Mutating an antibody Fv against competence protein ComFB

The target is competence protein ComFB from Spirochaetota: MDVEKNYDLSFLVSDTERMVLEELGRRLDDEIADGLCDCQDCVLDIAALALNRLKPRYHASLMGTLYAHAAEEGEYAESVRQAVAVAISKVKNNPAHS

The starting Fv, with its heavy chain (HC) and light chain (LC) each numbered sequentially, is: VH: QITLKESGPTLVKPTQTLTLTCSFSGFDPSAPDSLVGWIRQPPGKALEWLALIILPGGYAHTTSLKTRLTISKDTSKNQVVLTMTNMDPVDTATYYCARITANEKTHSLTFSIWGQGTTVTVSS VL: ELVLTQPPSVSAAPGQKVTISCSGSSSKVEKLAISWYQQLPGTAPKLLIYDNNKRPSGIPDRFSGSKSGTSATLGITGLQTGDEADYYCGTLDLWTVEIVFGGGTELTVL

The predicted pose of the binder on its target:
Amino acid sequence: MDVEKNYDLSFLVSDTERMVLEELGRRLDDEIADGLCDCQDCVLDIAALALNRLKPRYHASLMGTLYAHAAEEGEYAESVRQAVAVAISKVKNNPAHS
Amino acid sequence: QITLKESGPTLVKPTQTLTLTCSFSGFDPSAPDSLVGWIRQPPGKALEWLALIILPGGYAHTTSLKTRLTISKDTSKNQVVLTMTNMDPVDTATYYCARITANEKTHSLTFSIWGQGTTVTVSS
Amino acid sequence: ELVLTQPPSVSAAPGQKVTISCSGSSSKVEKLAISWYQQLPGTAPKLLIYDNNKRPSGIPDRFSGSKSGTSATLGITGLQTGDEADYYCGTLDLWTVEIVFGGGTELTVL
């Protein structure tokens, strides 16, 4: 069975990806002004480095997504902030662009 | 069977805190998909979603008003409470509470049953 | 931020058909279910269509809904003067947990 043809996988939601991208969005302008490269490769490398440092959180249900939204504060949110900060620092020191 | 009714002050002064109560009946507040939402409508203007609460636990607020809104519940009284701080004349509107029906197959929320609304005027 | 855009007003004569559009600002709308609400003058809104094309009990079949791509359409056939109302589309942006309404469409029956 071709899973992608038979099922809509956009409803498989990653809280980790959403939170990483939101945190990166909050920081990106200031970090670019402070010397971070804003090219596609560097930005994607930051996101990937941050995601790979975090335990995944996936939801497929509507109610699961709503309950997870309400619980987004706390230690996991701090882990997201730290993972993004580390990823930015690494890419500043070793840009991914070619 | 399902009914909701808004209550609270009809006139508040600028900077005051508005507290509105939604009294509901006809559904089980302990069901995991029991949701109630708040919507407002300024005179002659469009509907604006404010907040929702999942009665067993959980909530969301519209981003633009997140710092001013609190939504809470007293399920022993079948009530949901909306609090909005720092009221301003632009917040003059009819405020509705509504039953939200969730559909897991379509990942949708719909406002299936509405209260009659309560009009709040913010004026000095 | 997801925006649903509706025409401000539409009109048609009694007995005719009218359609009201609801256009999404994002391709997200292709994946989202659209609901429609009727607000008769001086009254609370009432659910008219859910999940793009389904009618709750008590809604006559001359009201219909459809969605294609990022645009949804409410259709009303056999227009009656009692159909004069404001009509709103709405959806949940599942990924930001934000409920969004269109700006509303005033239907006049001439």
């Amino acid at each position: 069975m071709d899973v992608e043809k038979n099922y809509d996988l956009s409803f498989l939601v990653s809280d980790t990806e959403r939170m990483v991208l939101e945190e990166l969005g909050r920081r990106l302008d200031d970090e670019i002004a402070d010397g971070l490269c804003d090219c596609q490769d560097c930005v994607l490398d930051i996101a990937a480095l941050a995601l790979n440092r975090l335990k995944p959180r996936y939801h497929a249900s509507l109610m699961g997504t709503l309950y997870a939204h309400a619980a987004e504060e706390g230690e996991y949110a701090e882990s997201v902030r730290q993972a993004v900060a580390v990823a930015i620092s690494k890419v500043k020191n070793n840009p991914a662009h070619s | 069977q399902i009914t909701l009714k808004e209550s609270g002050p009809t006139l508040v002064k600028p900077t005051q805190t508005l507290t509105l109560t939604c009294s509901f009946s006809g559904f089980d507040p302990s069901a995991p998909d029991s949701l109630v939402g708040w919507i407002r409508q300024p005179p002659g203007k469009a509907l604006e979603w404010l907040a929702l609460i999942i009665l067993p636990g959980g909530y969301a607020h519209t981003t633009s008003l997140k710092t001013r809104l609190t939504i809470s519940k007293d399920t022993s009284k079948n009530q949901v409470v909306l609090t909005m701080t720092n009221m301003d004349p632009v917040d003059t509107a009819t405020y509705y509470c509504a039953r939200i029906t969730a559909n897991e197959k379509t990942h949708s929320l719909t406002f299936s049953i509405w209260g009659q609304g309560t009009t709040v005027t913010v004026s000095s | 931020e997801l925006v649903l855009t509706q025409p401000p007003s539409v009109s048609a004569a009694p007995g005719q058909k009218v359609t009201i559009s609801c256009s999404g600002s994002s391709s997200k709308v292709e994946k989202l279910a659209i609901s429609w609400y009727q607000q008769l003058p001086g009254t609370a809104p009432k659910l008219l269509i859910y999940d793009n094309n389904k009618r709750p009990s008590g809604i006559p079949d001359r009201f219909s809904g459809s969605k294609s791509g990022t645009s949804a359409t409410l259709g009303i056939t056999g227009l009656q003067t009692g159909d004069e109302a404001d009509y709103y589309c709405g959806t949940l942006d599942l990924w930001t947990v934000e409920i969004v309404f269109g700006g509303g469409t005033e239907l006049t029956v001439l």

All structures and binding effects described here are computed predictions, not laboratory measurements.

Judge the design carrying LC K31N and LC L94I: does predicted binding drop?

Result: No, it holds steady. LC Asn31 trades the lysine's salt bridge with target Asp8 for contact with target Ser10, while LC Ile94 keeps target Thr65 but loses Phe11. The starting Fv remains the parent, the best design so far, on which each new design is built and against which it is judged.

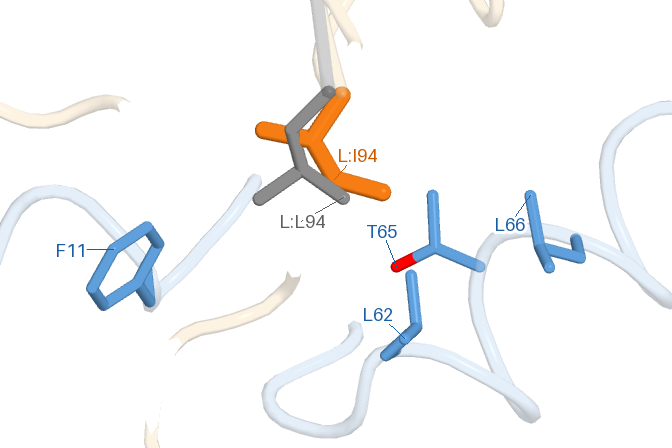
LC L94I, with the old side chain in gray, the new in orange, and target Phe11, Leu62, Thr65 and Leu66 in blue. These views use one predicted model apiece and draw its polar contacts as dashes; a bond that most other predictions lack is treated as absent in the text.

Would leaving out HC L35Y mean missing a better binder?

Result: No, it is predicted to bind about the same, so the parent stays. Tyrosine rests against target Met63 as leucine does. The larger ring finds no new partner, and HC Ile54 and His107 lose their packing against target Met63 and Leu62, respectively.

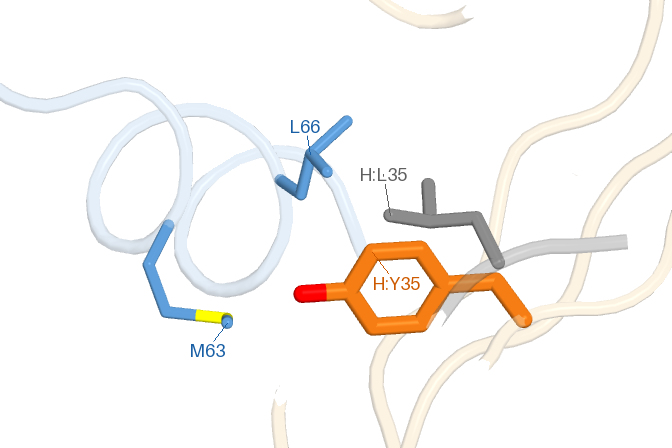
HC L35Y beside target Met63 and Leu66.

What happens to affinity when HC P56A is introduced?

Result: Predicted affinity holds steady, and the parent is kept. Proline and alanine both only graze target Tyr67, suggesting that this CDR-H2 position contributes little.

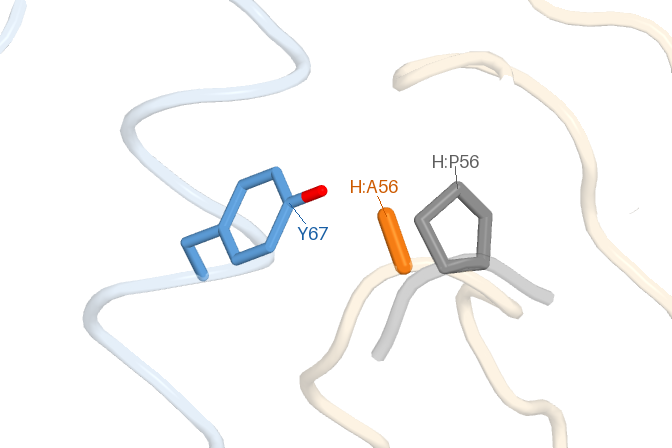
HC P56A beside target Tyr67.

Consider HC A60L together with LC L94E: does binding weaken?

Result: No, modelled binding is about level, and neither mutation is kept. HC Leu60 reaches target His69 and Ala70, where alanine only brushes His69. LC Glu94 gives up leucine's packing against target Phe11 and Thr65. A gain may be cancelling a loss, but this pair cannot establish that.

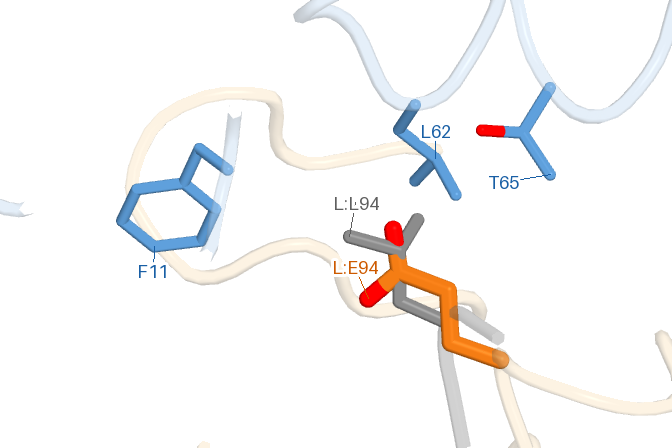
LC L94E with target Phe11, Leu62 and Thr65.

If HC S108D is set aside, is a better binder lost?

Result: No, predicted binding is much the same, and the parent stands. Like serine, aspartate at this CDR-H3 position hardly meets target Leu62, and its charge gains no partner on the target.

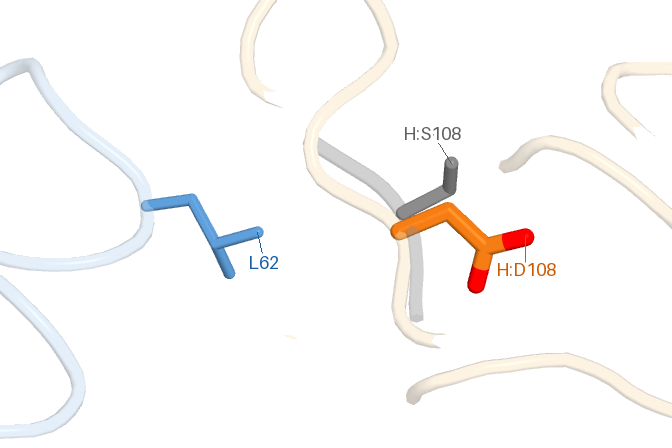
HC S108D near target Leu62.

How does affinity respond to LC T96W?

Result: Predicted affinity rises, and this design becomes the parent. Threonine in CDR-L3 only skims target His69, whereas tryptophan lies against target Arg18 and Glu22 on a helix. Its broad ring probably covers the carbon-rich stems of those charged side chains. Nearby, LC Leu94 shifts from target Phe11 to Val13, and LC Trp95 gains target Glu17 while losing its hydrogen bond to the backbone of target Ser10.

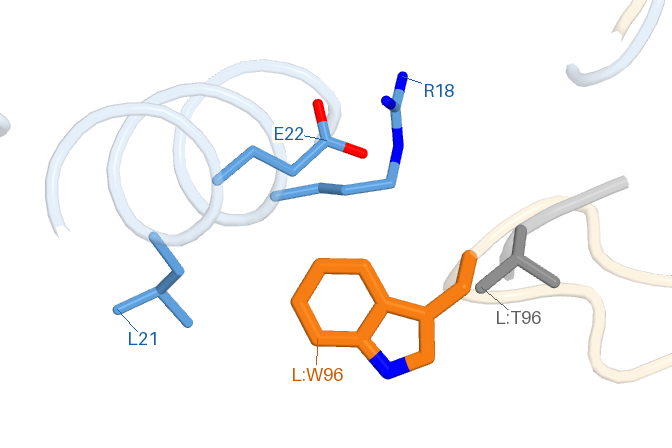
LC T96W with target Arg18, Leu21 and Glu22.

Judge the HC I54E design: does binding drop?

Result: Yes, it is predicted to drop, so isoleucine stays. Glutamate in CDR-H2 still contacts target Met63, Leu66 and Tyr67, and adds a hydrogen bond to Tyr67. However, the backbone hydrogen bond between HC Pro32 and that tyrosine disappears, and HC Leu35 and Leu109 lose target Met63 and Leu66, respectively. Placing a charge in this hydrophobic patch probably costs more than the new bond repays.

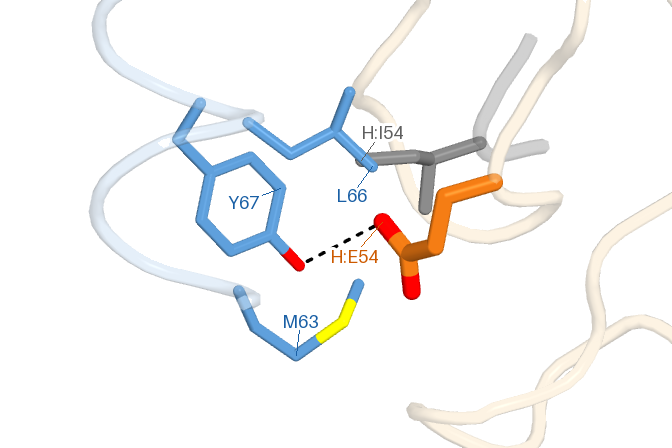
HC I54E with target Met63, Leu66 and Tyr67.

Would skipping HC D33S mean overlooking a better binder?

Result: No, expected binding is about equal, and the parent is unchanged. Serine in CDR-H1 settles against target Met63, which the parent's aspartate only brushes, but so small a side chain apparently adds little.

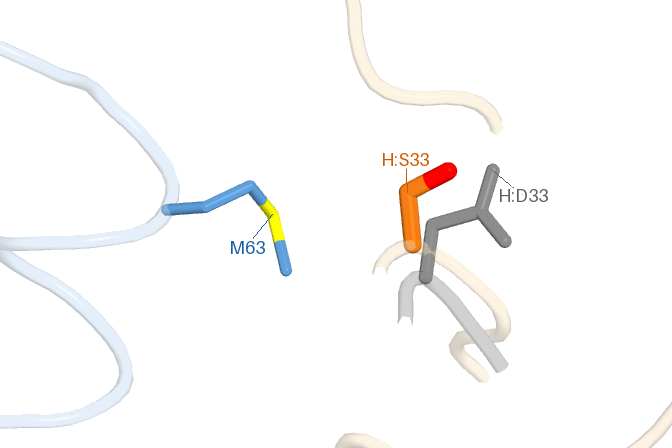
HC D33S beside target Met63.

What does HC H107Q do to affinity?

Result: Computed affinity falls, and histidine is retained. In CDR-H3 its ring touches both target Phe11 and Leu62, while glutamine holds only Phe11. LC Leu94 also moves from target Val13 to Leu62. A flat, rigid ring may fill this space better than a flexible amide side chain.

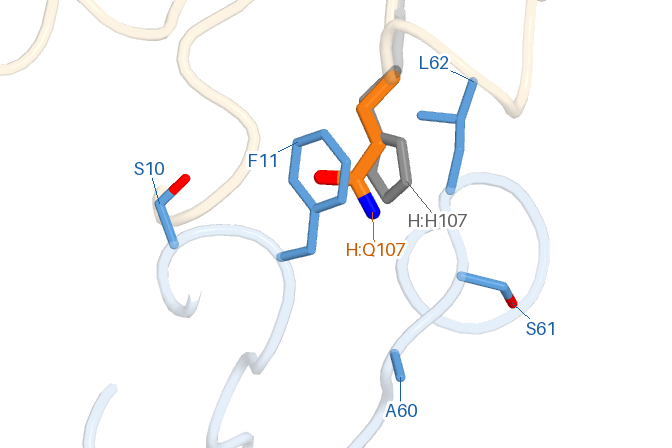
HC H107Q with target Ser10, Phe11, Ala60, Ser61 and Leu62.

Take HC Y59N: does binding decline?

Result: No, it holds steady in the prediction, and the parent carries on. Tyrosine in CDR-H2 leans on target Ala70, while the shorter asparagine scarcely reaches Ala70 or His69. The ring's contact therefore seems dispensable.

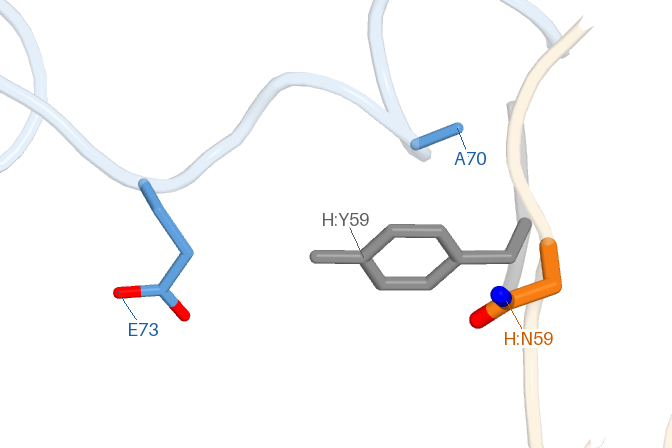
HC Y59N near target Ala70 and Glu73.

Would discarding the design with HC L35R and LC W96Y mean missing a better binder?

Result: No, predicted binding declines, and neither mutation goes forward. HC Arg35 loses leucine's contact with target Met63 and finds no stable replacement. LC Tyr96 keeps target Glu22 but loses Arg18. HC Pro32 and Ile54 also lose their holds on target Tyr67. A charge beside the hydrophobic patch, the smaller ring, or both could be responsible.

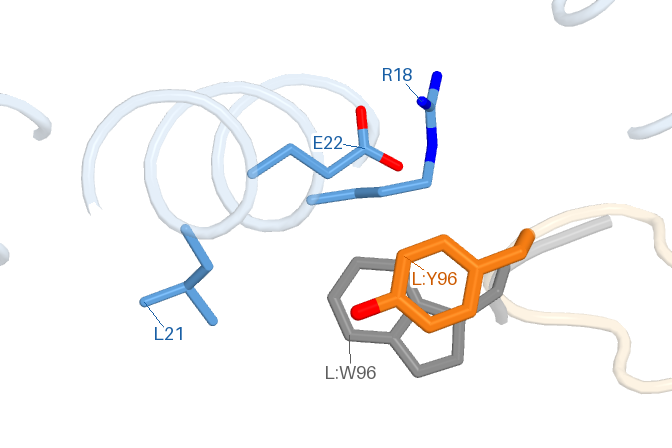
LC W96Y with target Arg18, Leu21 and Glu22.

What happens to affinity when LC L32R and LC W95Y are introduced together?

Result: Modelled affinity rises, and both enter the parent. LC Arg32 in CDR-L1 hydrogen-bonds to target Ser10, where leucine has no lasting contact. LC Tyr95 gives up target Val13 but stays against Glu17 and Arg18, adding hydrogen bonds to Glu17 and the Arg18 backbone. These polar contacts plausibly explain the gain, though neither mutation can be credited alone.

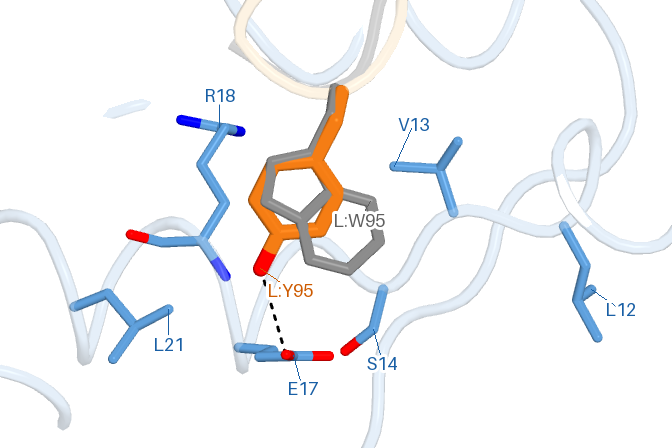
LC W95Y with target Val13, Glu17, Arg18 and their neighbours.

Judge the HC T106I design: does binding fall?

Result: No, predicted binding stays level, and the mutation is left behind. Either side chain sits at the fringe of target Phe11. Added packing elsewhere, of HC Tyr59 against target Ala70 and HC Glu104 against target Met63, brings no evident benefit.

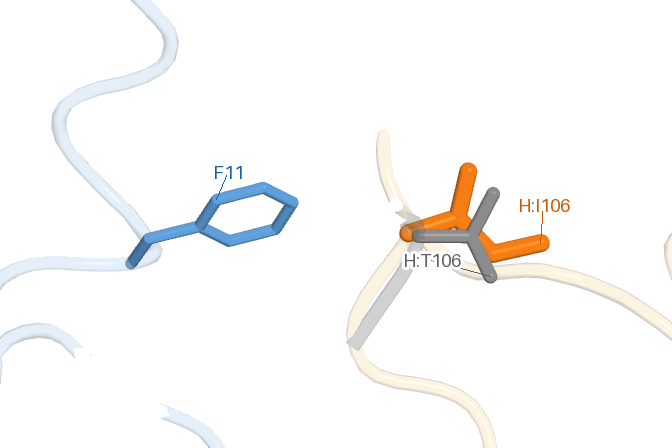
HC T106I near target Phe11.

If LC K31N on its own is passed over, is a better binder lost?

Result: No, it is expected to bind much like the parent, which stays. Lysine here only skirts target Asp8 and Ser10, while asparagine sits against Asp8. The positive charge appears unnecessary.

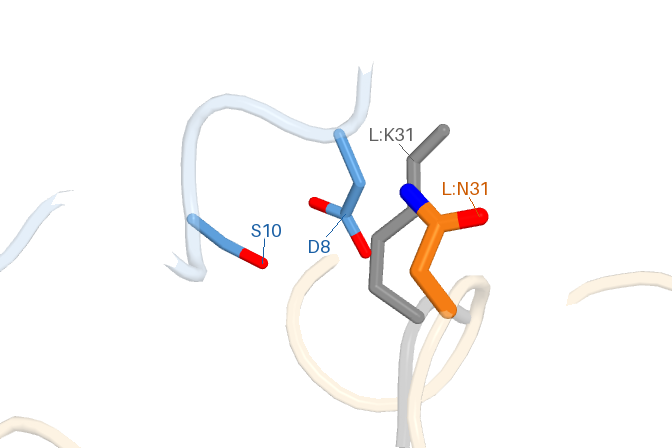
LC K31N beside target Asp8 and Ser10.

How does affinity change with HC A60I?

Result: Predicted affinity rises, making this design the parent. Alanine in CDR-H2 hardly reaches target His69, but isoleucine nestles against Leu66, His69 and Ala70, probably filling spare room along that helix. HC Glu104 and Leu109 also gain packing, while HC Ile54 and LC Leu94 lose some. This fits the idea that the earlier HC Leu60 offers a benefit masked by LC L94E, although isoleucine may simply fit better.

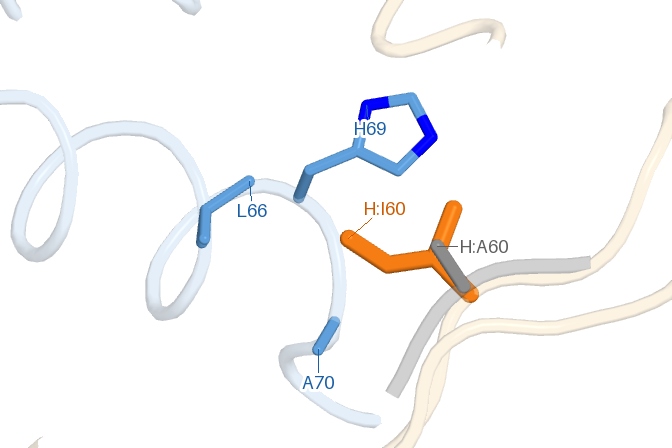
HC A60I with target Leu66, His69 and Ala70.

Consider LC L94Y combined with LC W96Y: does binding drop?

Result: Yes, predicted binding drops sharply, and the parent is retained. LC Tyr94 keeps target Phe11 and Val13, adds Leu62 and Thr65, and hydrogen-bonds to Thr65 and the Ser61 backbone. Yet LC Tyr96 holds only target Arg18, losing Leu21 and Glu22, and HC His107 loses its hydrogen bond to the target Leu62 backbone. Either mutation could be at fault, and the new contacts evidently do not compensate.

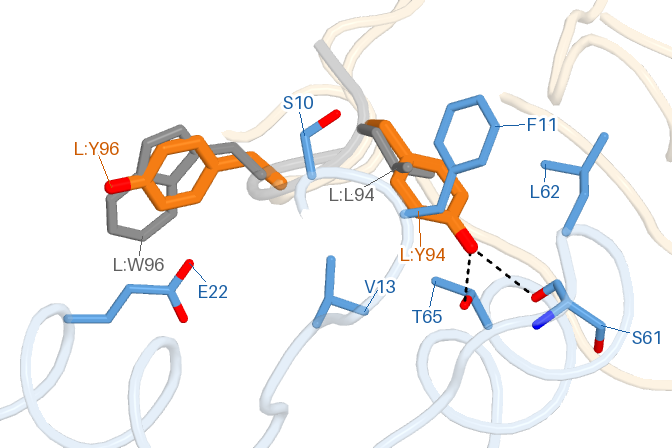
LC L94Y and LC W96Y with target Phe11, Val13, Glu22, Ser61, Leu62 and Thr65.

Would leaving out LC W96L mean missing a better binder?

Result: No, computed binding is far weaker, so tryptophan stays. Its ring spans target Arg18, Leu21 and Glu22, while leucine merely grazes Arg18 and His69. Hydrophobicity alone seems insufficient here without tryptophan's reach and flat surface.

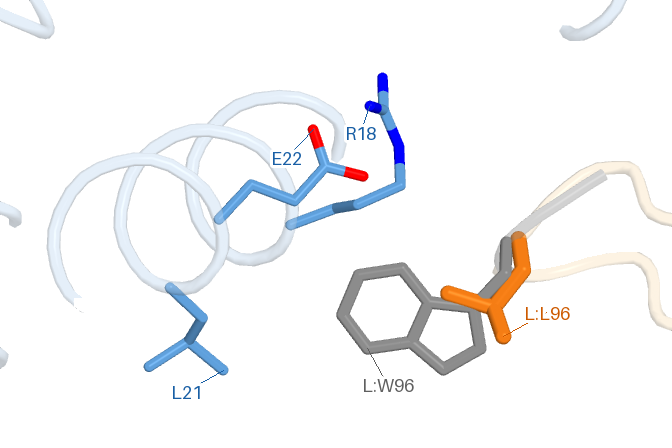
LC W96L with target Arg18, Leu21 and Glu22.

What happens to affinity with LC R32Y?

Result: Predicted affinity falls, and arginine is kept. In this parent it only brushes target Phe11, and tyrosine makes no stable contact, so direct contacts explain little. The effect may be indirect, since LC Tyr95 loses its hydrogen bond to the target Arg18 backbone.

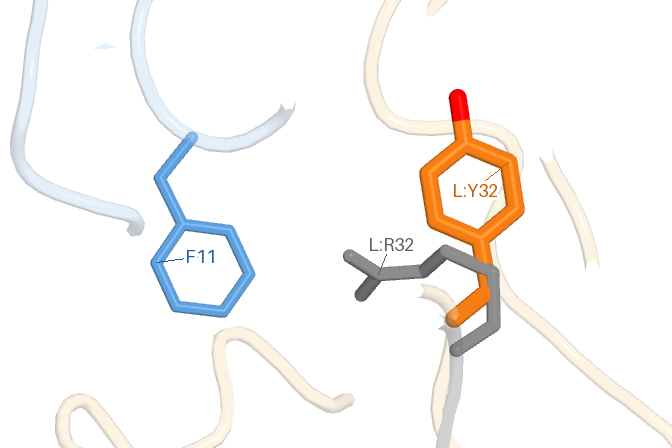
LC R32Y near target Phe11.

The best design overall carries HC A60I with LC L32R, W95Y and T96W. It is predicted to bind far better than the starting Fv, and its interface is modelled with confidence.

Its sequence is: VH: QITLKESGPTLVKPTQTLTLTCSFSGFDPSAPDSLVGWIRQPPGKALEWLALIILPGGYIHTTSLKTRLTISKDTSKNQVVLTMTNMDPVDTATYYCARITANEKTHSLTFSIWGQGTTVTVSS VL: ELVLTQPPSVSAAPGQKVTISCSGSSSKVEKRAISWYQQLPGTAPKLLIYDNNKRPSGIPDRFSGSKSGTSATLGITGLQTGDEADYYCGTLDLYWVEIVFGGGTELTVL

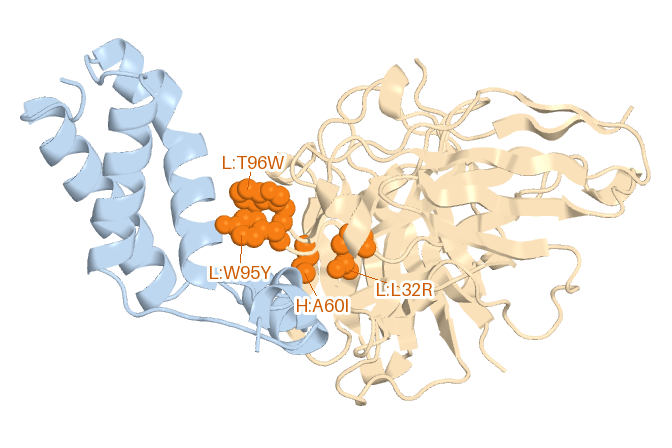
The whole final complex, with the target in pale blue, the binder in pale orange and the side chains that differ from the start as orange spheres.

What does ComFB want from a binder?

Along the target helix bearing Glu17, Arg18, Leu21 and Glu22, the predictions favor aromatic side chains, most clearly tryptophan at LC 96. Hydrogen-bonding LC Tyr95 and Arg32 are favored as a pair.

Against target Met63, Leu66, Tyr67, His69 and Ala70, they favor aliphatic packing from HC Leu35, Ile54, Ile60 and Leu109 and LC Val97. Between these patches, HC His107 fits against target Phe11 and Leu62 and, like HC Glu104, hydrogen-bonds to the target backbone. The roles of HC Glu104, HC Leu109 and LC Val97 rest on modelled contacts alone.

The predictions argue against a smaller side chain at LC 96, glutamate at HC 54, glutamine at HC 107 and tyrosine at LC 32. Arginine at HC 35 and tyrosine at LC 94 are suspect, though each appears only alongside LC W96Y. The mutations tried at HC 33, 56, 59, 106 and 108 and at LC 31 change little. Overall, the predictions favor extending side chains onto nearby helical surface while preserving the hydrophobic patch and existing backbone hydrogen bonds.